Interviewer: This site on chorismate mutase from Burkholderiales sets small hydrophobic patches among many acidic side chains and a few arginines. How does a minibinder cover the greasy parts while accommodating the charges?

The target is: MSTIPKAQHCTTMAEVRQHIDALDECIVALVAERSDYMTQAARIKQRADQIVDLERVEFIVARVKAQAARLGAPPEILEATYRAMIDASIVYEQRTFDKIHAAQNQAGVSA

The starting binder, of 82 residues, is: SLEEKLEDHAKRFKKKLRKAGLDEFADELDEALENEDEVEAFADRIEKRAEKKGLDNAKFLKYYFLALHKVLKKVKKEKAAA

Computed backbone of the complex, before any changes:
């Protein structure tokens, strides 16, 4: 049975900011790992028109909102955050797809 | 519903286009989505205009429009089958 972490009670803004800064380090690490899967998605996908998948976007957003509700967190924070992160991730994935595709074409033409 | 999701994504895409300074494409979006013969040309014009403005997300904008069109086609198929 997993325990959901609870915020420590703070009495100063310095304490709040210290805890938020520590959480942000964890969030960055997780988002970095998530972006590495975007690199792999770019390698695996065969066509550029497979990258923007609006049904998949809605599935992800619905799932994170439901998780936020179960944790007692504001779902609107998760929705706004994930839609922005997914948009940026798609831009990154498309650029990565183009680099991989261009490198494969150049290697195949050299002679 | 799929139709509600289409409407939400179209609204969000219009905001993205206006934020990018591509207001004319936002104004024309609903008509462009219905014009099957011009879908690819409209998508290409989005990409080219975004590139001319120096935006780093030109392909994202192009393929978002094409993804909207795919969803619209699915909505039309569902209505025709009902």
């Amino acid at each position: 049975m997993s325990t959901i972490p609870k915020a420590q009670h703070c009495t100063t803004m310095a304490e709040v900011r210290q805890h938020i800064d520590a959480l942000d380090e964890c969030i960055v690490a997780l988002v970095a790992e998530r972006s590495d899967y975007m690199t792999q998605a770019a390698r695996i996908k065969q066509r550029a028109d497979q990258i923007v998948d609006l049904e998949r976007v809605e599935f992800i957003v619905a799932r994170v909102k439901a998780q936020a509700a179960r944790l007692g967190a504001p779902p609107e924070i998760l929705e706004a955050t994930y839609r922005a992160m997914i948009d940026a991730s798609i831009v990154y994935e498309q650029r990565t797809f183009d680099k991989i595709h261009a490198a494969q074409n150049q290697a195949g033409v050299s002679a | 519903s799929l139709e509600e999701k289409l409407e939400d994504h179209a609204k969000r895409f219009k905001k993205k286009l206006r934020k990018a300074g591509l207001d004319e494409f936002a104004d024309e979006l609903d008509e462009a989505l219905e014009n099957e013969d011009e879908v690819e040309a409209f998508a290409d014009r989005i990409e080219k205009r975004a590139e001319k403005k120096g935006l780093d997300n030109a392909k994202f904008l192009k393929y978002y429009f094409l993804a909207l069109h795919k969803v619209l086609k699915k909505v039309k198929k569902e209505k025709a089958a009902a």

Designer: It approaches mainly with helices 1 and 4. All the structures and binding changes here are computational predictions, unconfirmed by measurement.

Interviewer: What does Arg12Tyr do in the binder's helix 1?

Designer: Predicted binding is much weaker. Arg12 forms a salt bridge with target Glu79 and lies against target Arg83, despite their like charges. The variant cannot be placed reliably on the target, so its contacts offer no explanation.

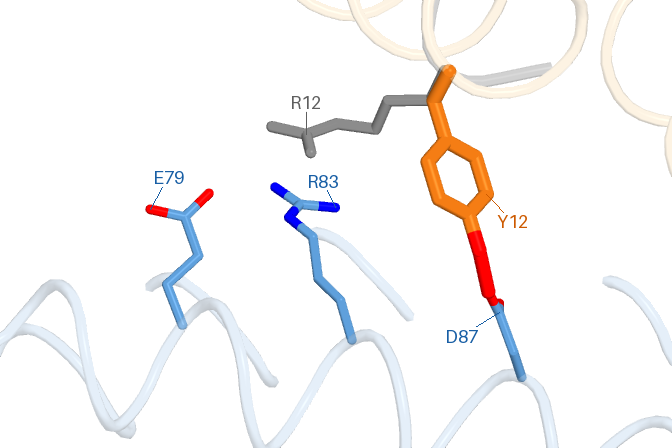
Arg12Tyr, with the old side chain gray, the new one orange, and target Glu79, Arg83 and Asp87 blue. These views use one predicted model apiece and draw its polar contacts as dashes; the text counts only contacts that most of the models share.

Interviewer: And Lys70Asn, in helix 4?

Designer: It scores below the start. Lys70 pairs with the charge of target Asp49 and hydrogen-bonds to its backbone. A short, neutral asparagine probably cannot do both, though the variant's modelled position is too uncertain to tell.

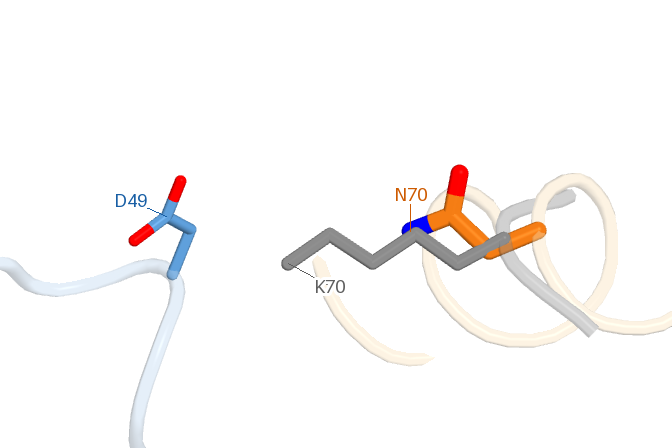
Lys70Asn beside target Asp49.

Interviewer: What about His9Gln, in helix 1?

Designer: The predicted effect is positive, making this the best design so far. Like histidine, glutamine rests against target Leu54 and Glu58 and hydrogen-bonds to the latter. Its flexible amide may fit that bond better, but the contacts alone don't explain the gain.

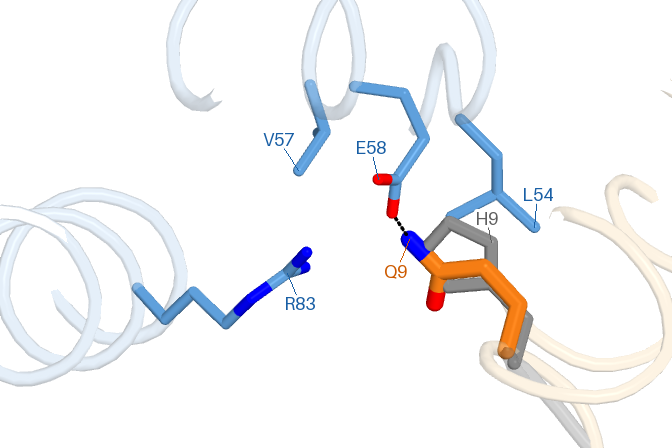
His9Gln with target Leu54, Val57, Glu58 and Arg83.

Interviewer: With Gln9 in place, how does Tyr63Gln fare in helix 4?

Designer: Predicted binding is essentially unchanged, and tyrosine stays. The ring touches target Ala48, Asp49 and Val52, while glutamine keeps Ala48 and Val52. That suggests an aromatic ring is optional here.

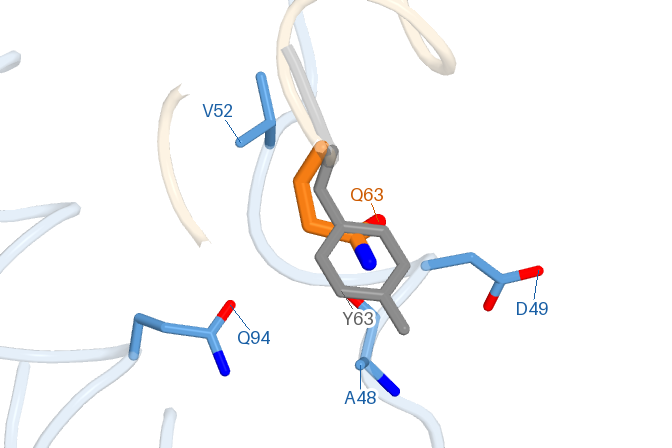
Tyr63Gln with target Ala48, Asp49, Val52 and Gln94.

Interviewer: What happens with Lys5Thr, early in helix 1?

Designer: It brings a large predicted gain and is carried forward. Both side chains lean on target Glu58, but binder Leu2 now also meets target Glu55. The shorter threonine may let this end of the helix settle more snugly.

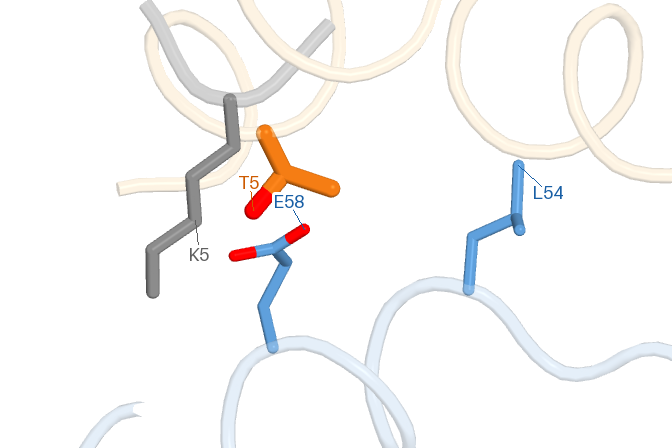
Lys5Thr near target Leu54 and Glu58.

Interviewer: And Phe60Met, in helix 4?

Designer: This substitution is expected to reduce affinity sharply. Phenylalanine spans target Asp87, Ile90 and Val91, whereas methionine reaches only Val91. A broad, rigid ring seems to cover this helical surface better than a thin, flexible chain.

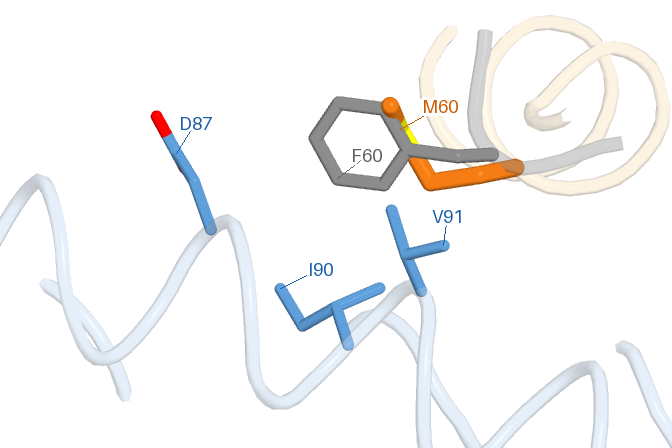
Phe60Met with target Asp87, Ile90 and Val91.

Interviewer: How about Tyr64Leu, one turn along?

Designer: It scores far below the best design so far. Tyrosine now covers target Val52 and Leu54, and leucine retains only Leu54. New packing by binder Lys70 and Val71 does not compensate, so hydrophobicity alone appears insufficient.

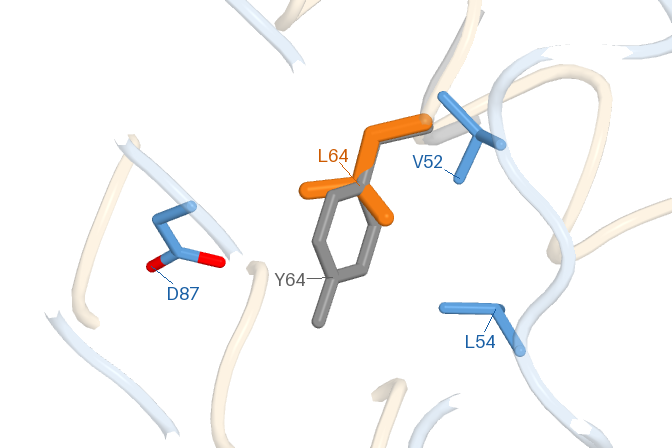
Tyr64Leu with target Val52, Leu54 and Asp87.

Interviewer: What does Tyr63Arg do?

Designer: The predicted effect is negative. Arginine keeps target Ala48 and trades Asp49 for Val52, forming no salt bridge. Glutamine makes the same contacts without penalty, so the cost may lie in arginine's length or unpaired charge.

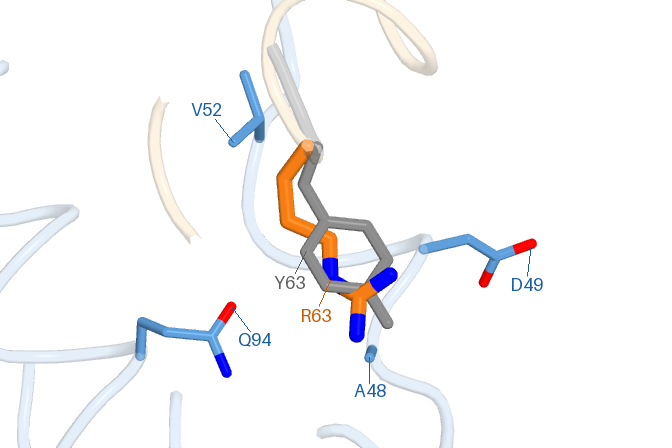
Tyr63Arg near target Ala48, Asp49, Val52 and Gln94.

Interviewer: And Tyr64Met?

Designer: That gives a large predicted loss. Like leucine, methionine holds target Leu54 but gives up Val52, and binder Val71 again meets Leu54. Flexibility apparently cannot replace the ring's flat face.

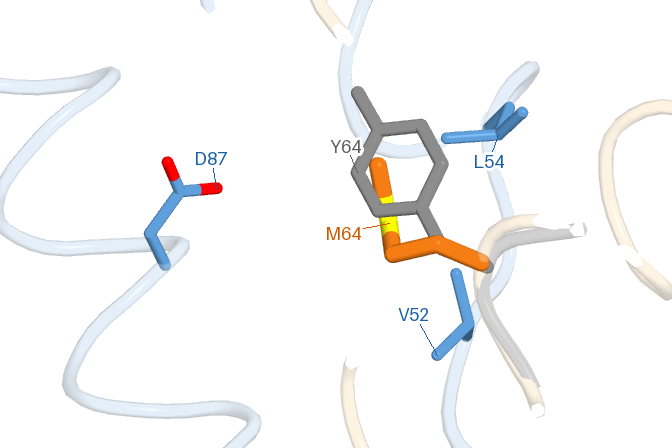
Tyr64Met beside target Val52, Leu54 and Asp87.

Interviewer: How does Arg12Tyr behave now that the binder has Thr5 and Gln9?

Designer: Predicted binding is weaker. Tyrosine hydrogen-bonds to target Glu79 and Arg83, but the salt bridge to Glu79 disappears, as does one between binder Asp8 and target Arg83. Neutral hydrogen bonds may be a poor exchange for positive charge on this largely acidic surface.

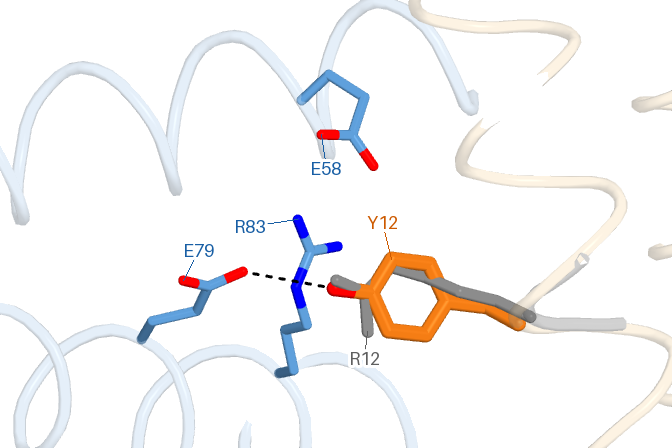
Arg12Tyr with target Glu58, Glu79 and Arg83.

Interviewer: What about Lys74Arg, further along helix 4?

Designer: It scores below the lysine version. Both form a salt bridge with target Glu55, so the contacts leave the loss unexplained. Preserving a charge does not guarantee an equivalent fit.

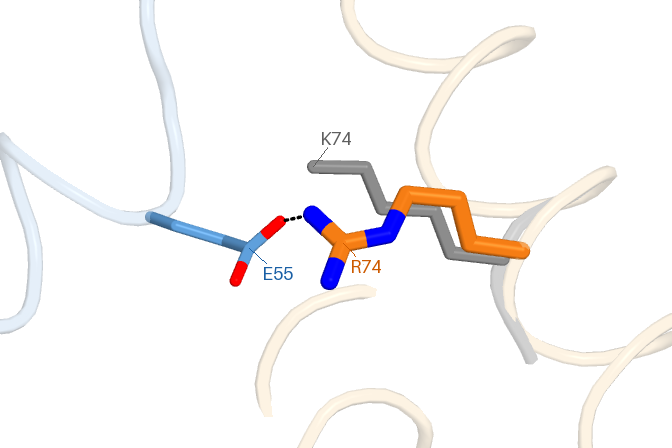
Lys74Arg beside target Glu55.

Interviewer: And Tyr64Gly?

Designer: The predicted effect is strongly negative. Without a side chain, the position merely grazes target Val52 and loses Leu54, although binder Val71 picks up contact there. Glycine may also loosen the helix.

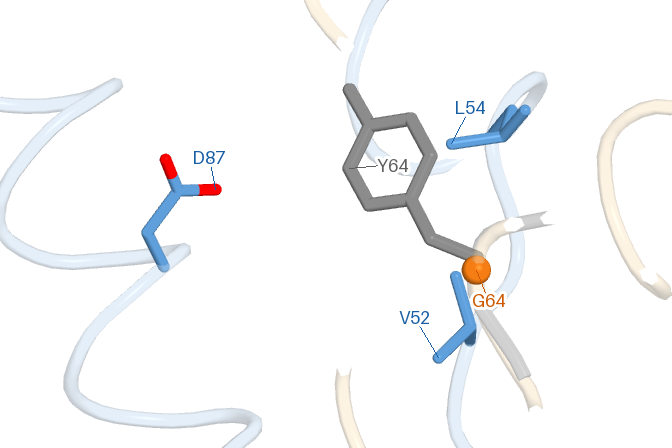
Tyr64Gly near target Val52, Leu54 and Asp87.

Interviewer: What comes of Gln9His, which restores the starting residue?

Designer: A predicted loss, so glutamine stays. Histidine makes the same contacts with target Leu54 and Glu58, but elsewhere binder Asp8 loses target Arg83 and binder Phe60 loses target Asp87. This position may subtly influence how the whole binder sits.

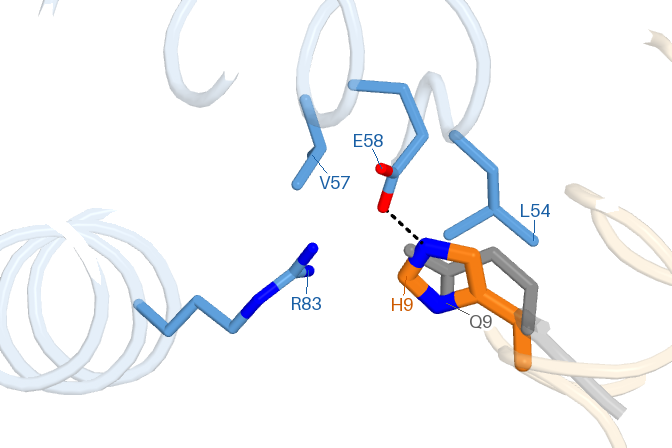
Gln9His with target Leu54, Val57, Glu58 and Arg83.

Interviewer: How does Tyr64Val fare?

Designer: Predicted binding is far weaker. Valine keeps target Val52 and loses Leu54, the reverse of leucine. It seems too short to bridge them as tyrosine does.

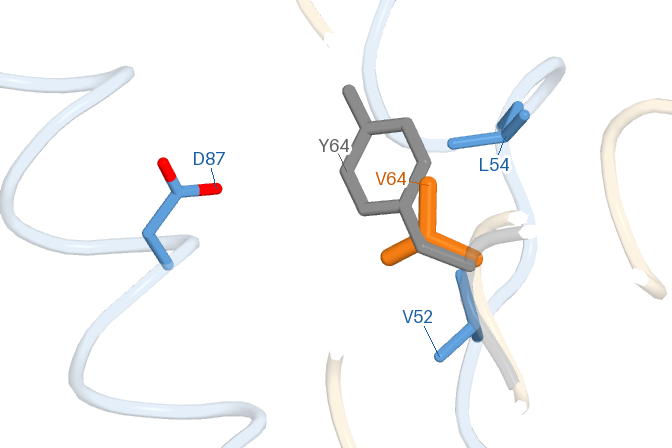
Tyr64Val with target Val52, Leu54 and Asp87.

Interviewer: And Asp8Thr, in helix 1?

Designer: It is expected to enhance affinity, and it joins the best design so far. Aspartate pairs with target Arg83 but sits close to the like-charged Glu58, while threonine scarcely meets either. Binder Thr5 gains contact with target Leu54, and binder Arg12 loses its bridge to target Glu79. Less repulsion and extra packing plausibly outweigh the lost salt bridges.

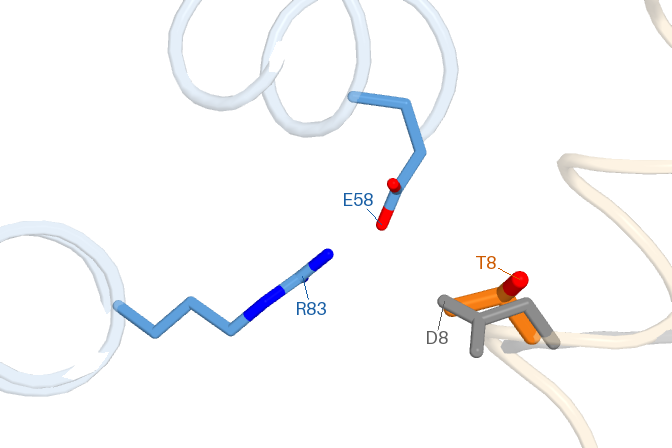
Asp8Thr with target Glu58 and Arg83.

Interviewer: On that background, what does Lys16Asn do in the same helix?

Designer: The predicted loss is large. Lysine forms a salt bridge with target Asp87, which asparagine hardly reaches. Binder Arg12 pairs with Asp87 instead without rescuing the variant, suggesting that it matters where the charge comes from.

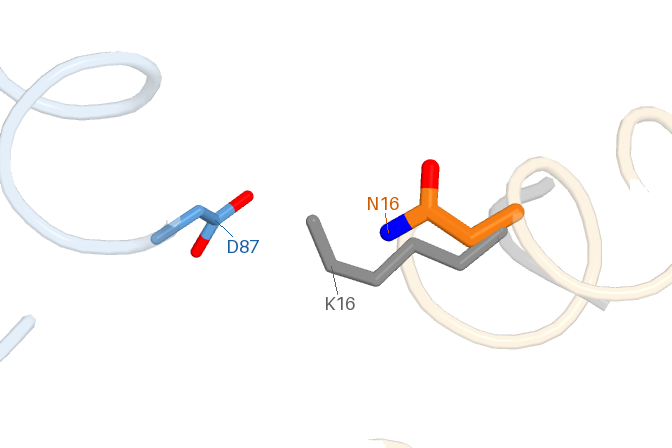
Lys16Asn beside target Asp87.

Interviewer: What about Lys59Tyr, in helix 4?

Designer: It scores about level, so lysine remains. Tyrosine keeps contact with target Gln94 but gives up the packing and salt bridge with Asp98, while binder Thr8 comes against target Glu58. That bridge appears replaceable.

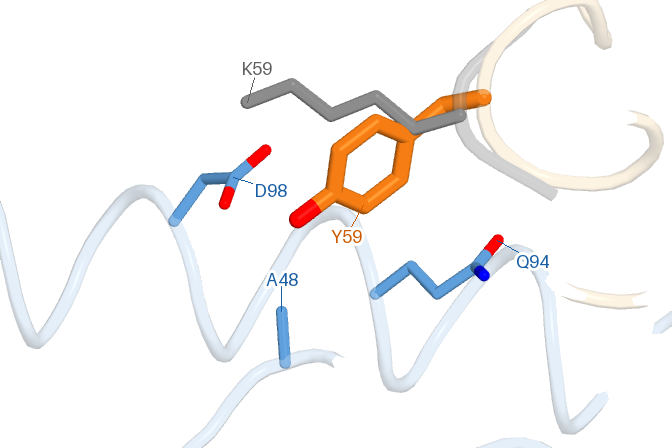
Lys59Tyr with target Ala48, Gln94 and Asp98.

Interviewer: And Tyr64Ile?

Designer: Predicted binding is weaker. Isoleucine only brushes target Val52 and Leu54, both of which tyrosine covers, and binder Thr8 gains contact with target Glu58. The contacts don't explain why this loss is milder than the others here, and the background now differs too.

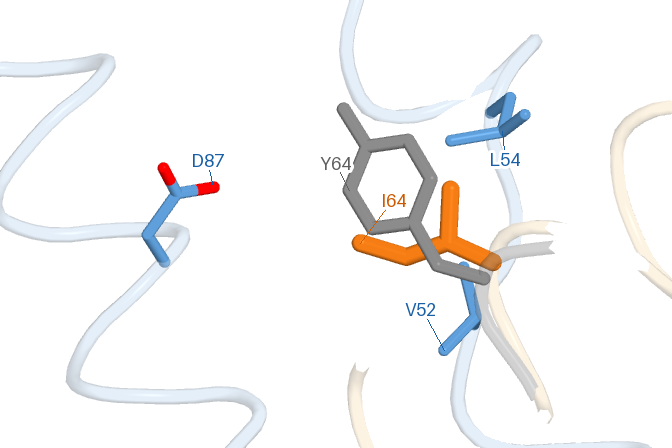
Tyr64Ile near target Val52, Leu54 and Asp87.

Interviewer: Which design comes out best overall?

Designer: The one carrying Lys5Thr/Asp8Thr/His9Gln. Its predicted binding is much stronger than the starting design's, and its interface is modelled with confidence.

Its sequence is: SLEETLETQAKRFKKKLRKAGLDEFADELDEALENEDEVEAFADRIEKRAEKKGLDNAKFLKYYFLALHKVLKKVKKEKAAA

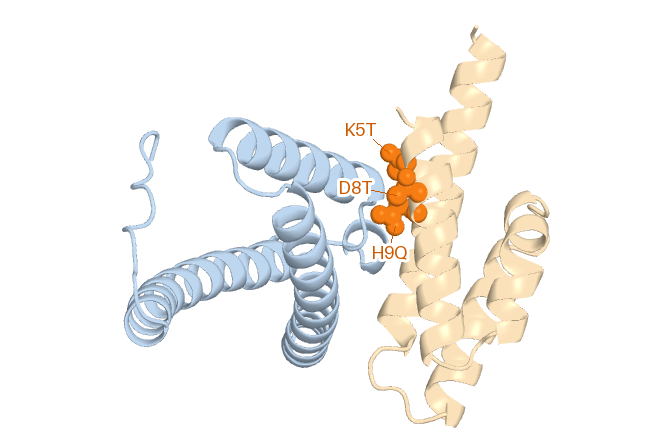
The final complex, with the target pale blue, the binder pale orange, and the Lys5Thr/Asp8Thr/His9Gln side chains as orange spheres.

Interviewer: So what does this target want from a binder?

Designer: The predictions favor aromatic rings on helix 4, with Phe60 across target Asp87, Ile90 and Val91, and Tyr64 across target Val52 and Leu54. Around them, they favor lysines facing acids: binder Lys16 with target Asp87 especially, then Lys70 with Asp49 and Lys74 with Glu55. Binder position 12 does better with arginine than tyrosine.

Near target Glu58, the preference is for neutral polar side chains, namely compact threonines at binder positions 5 and 8 and a hydrogen-bonding glutamine at 9. There is some freedom at 59, which tolerates tyrosine, and at 63, which tolerates glutamine but not arginine. The predictions argue against non-aromatic replacements at 60 and 64, shortening Lys16 or Lys70 to asparagine, swapping Lys74 for arginine, and leaving an acid beside target Glu58.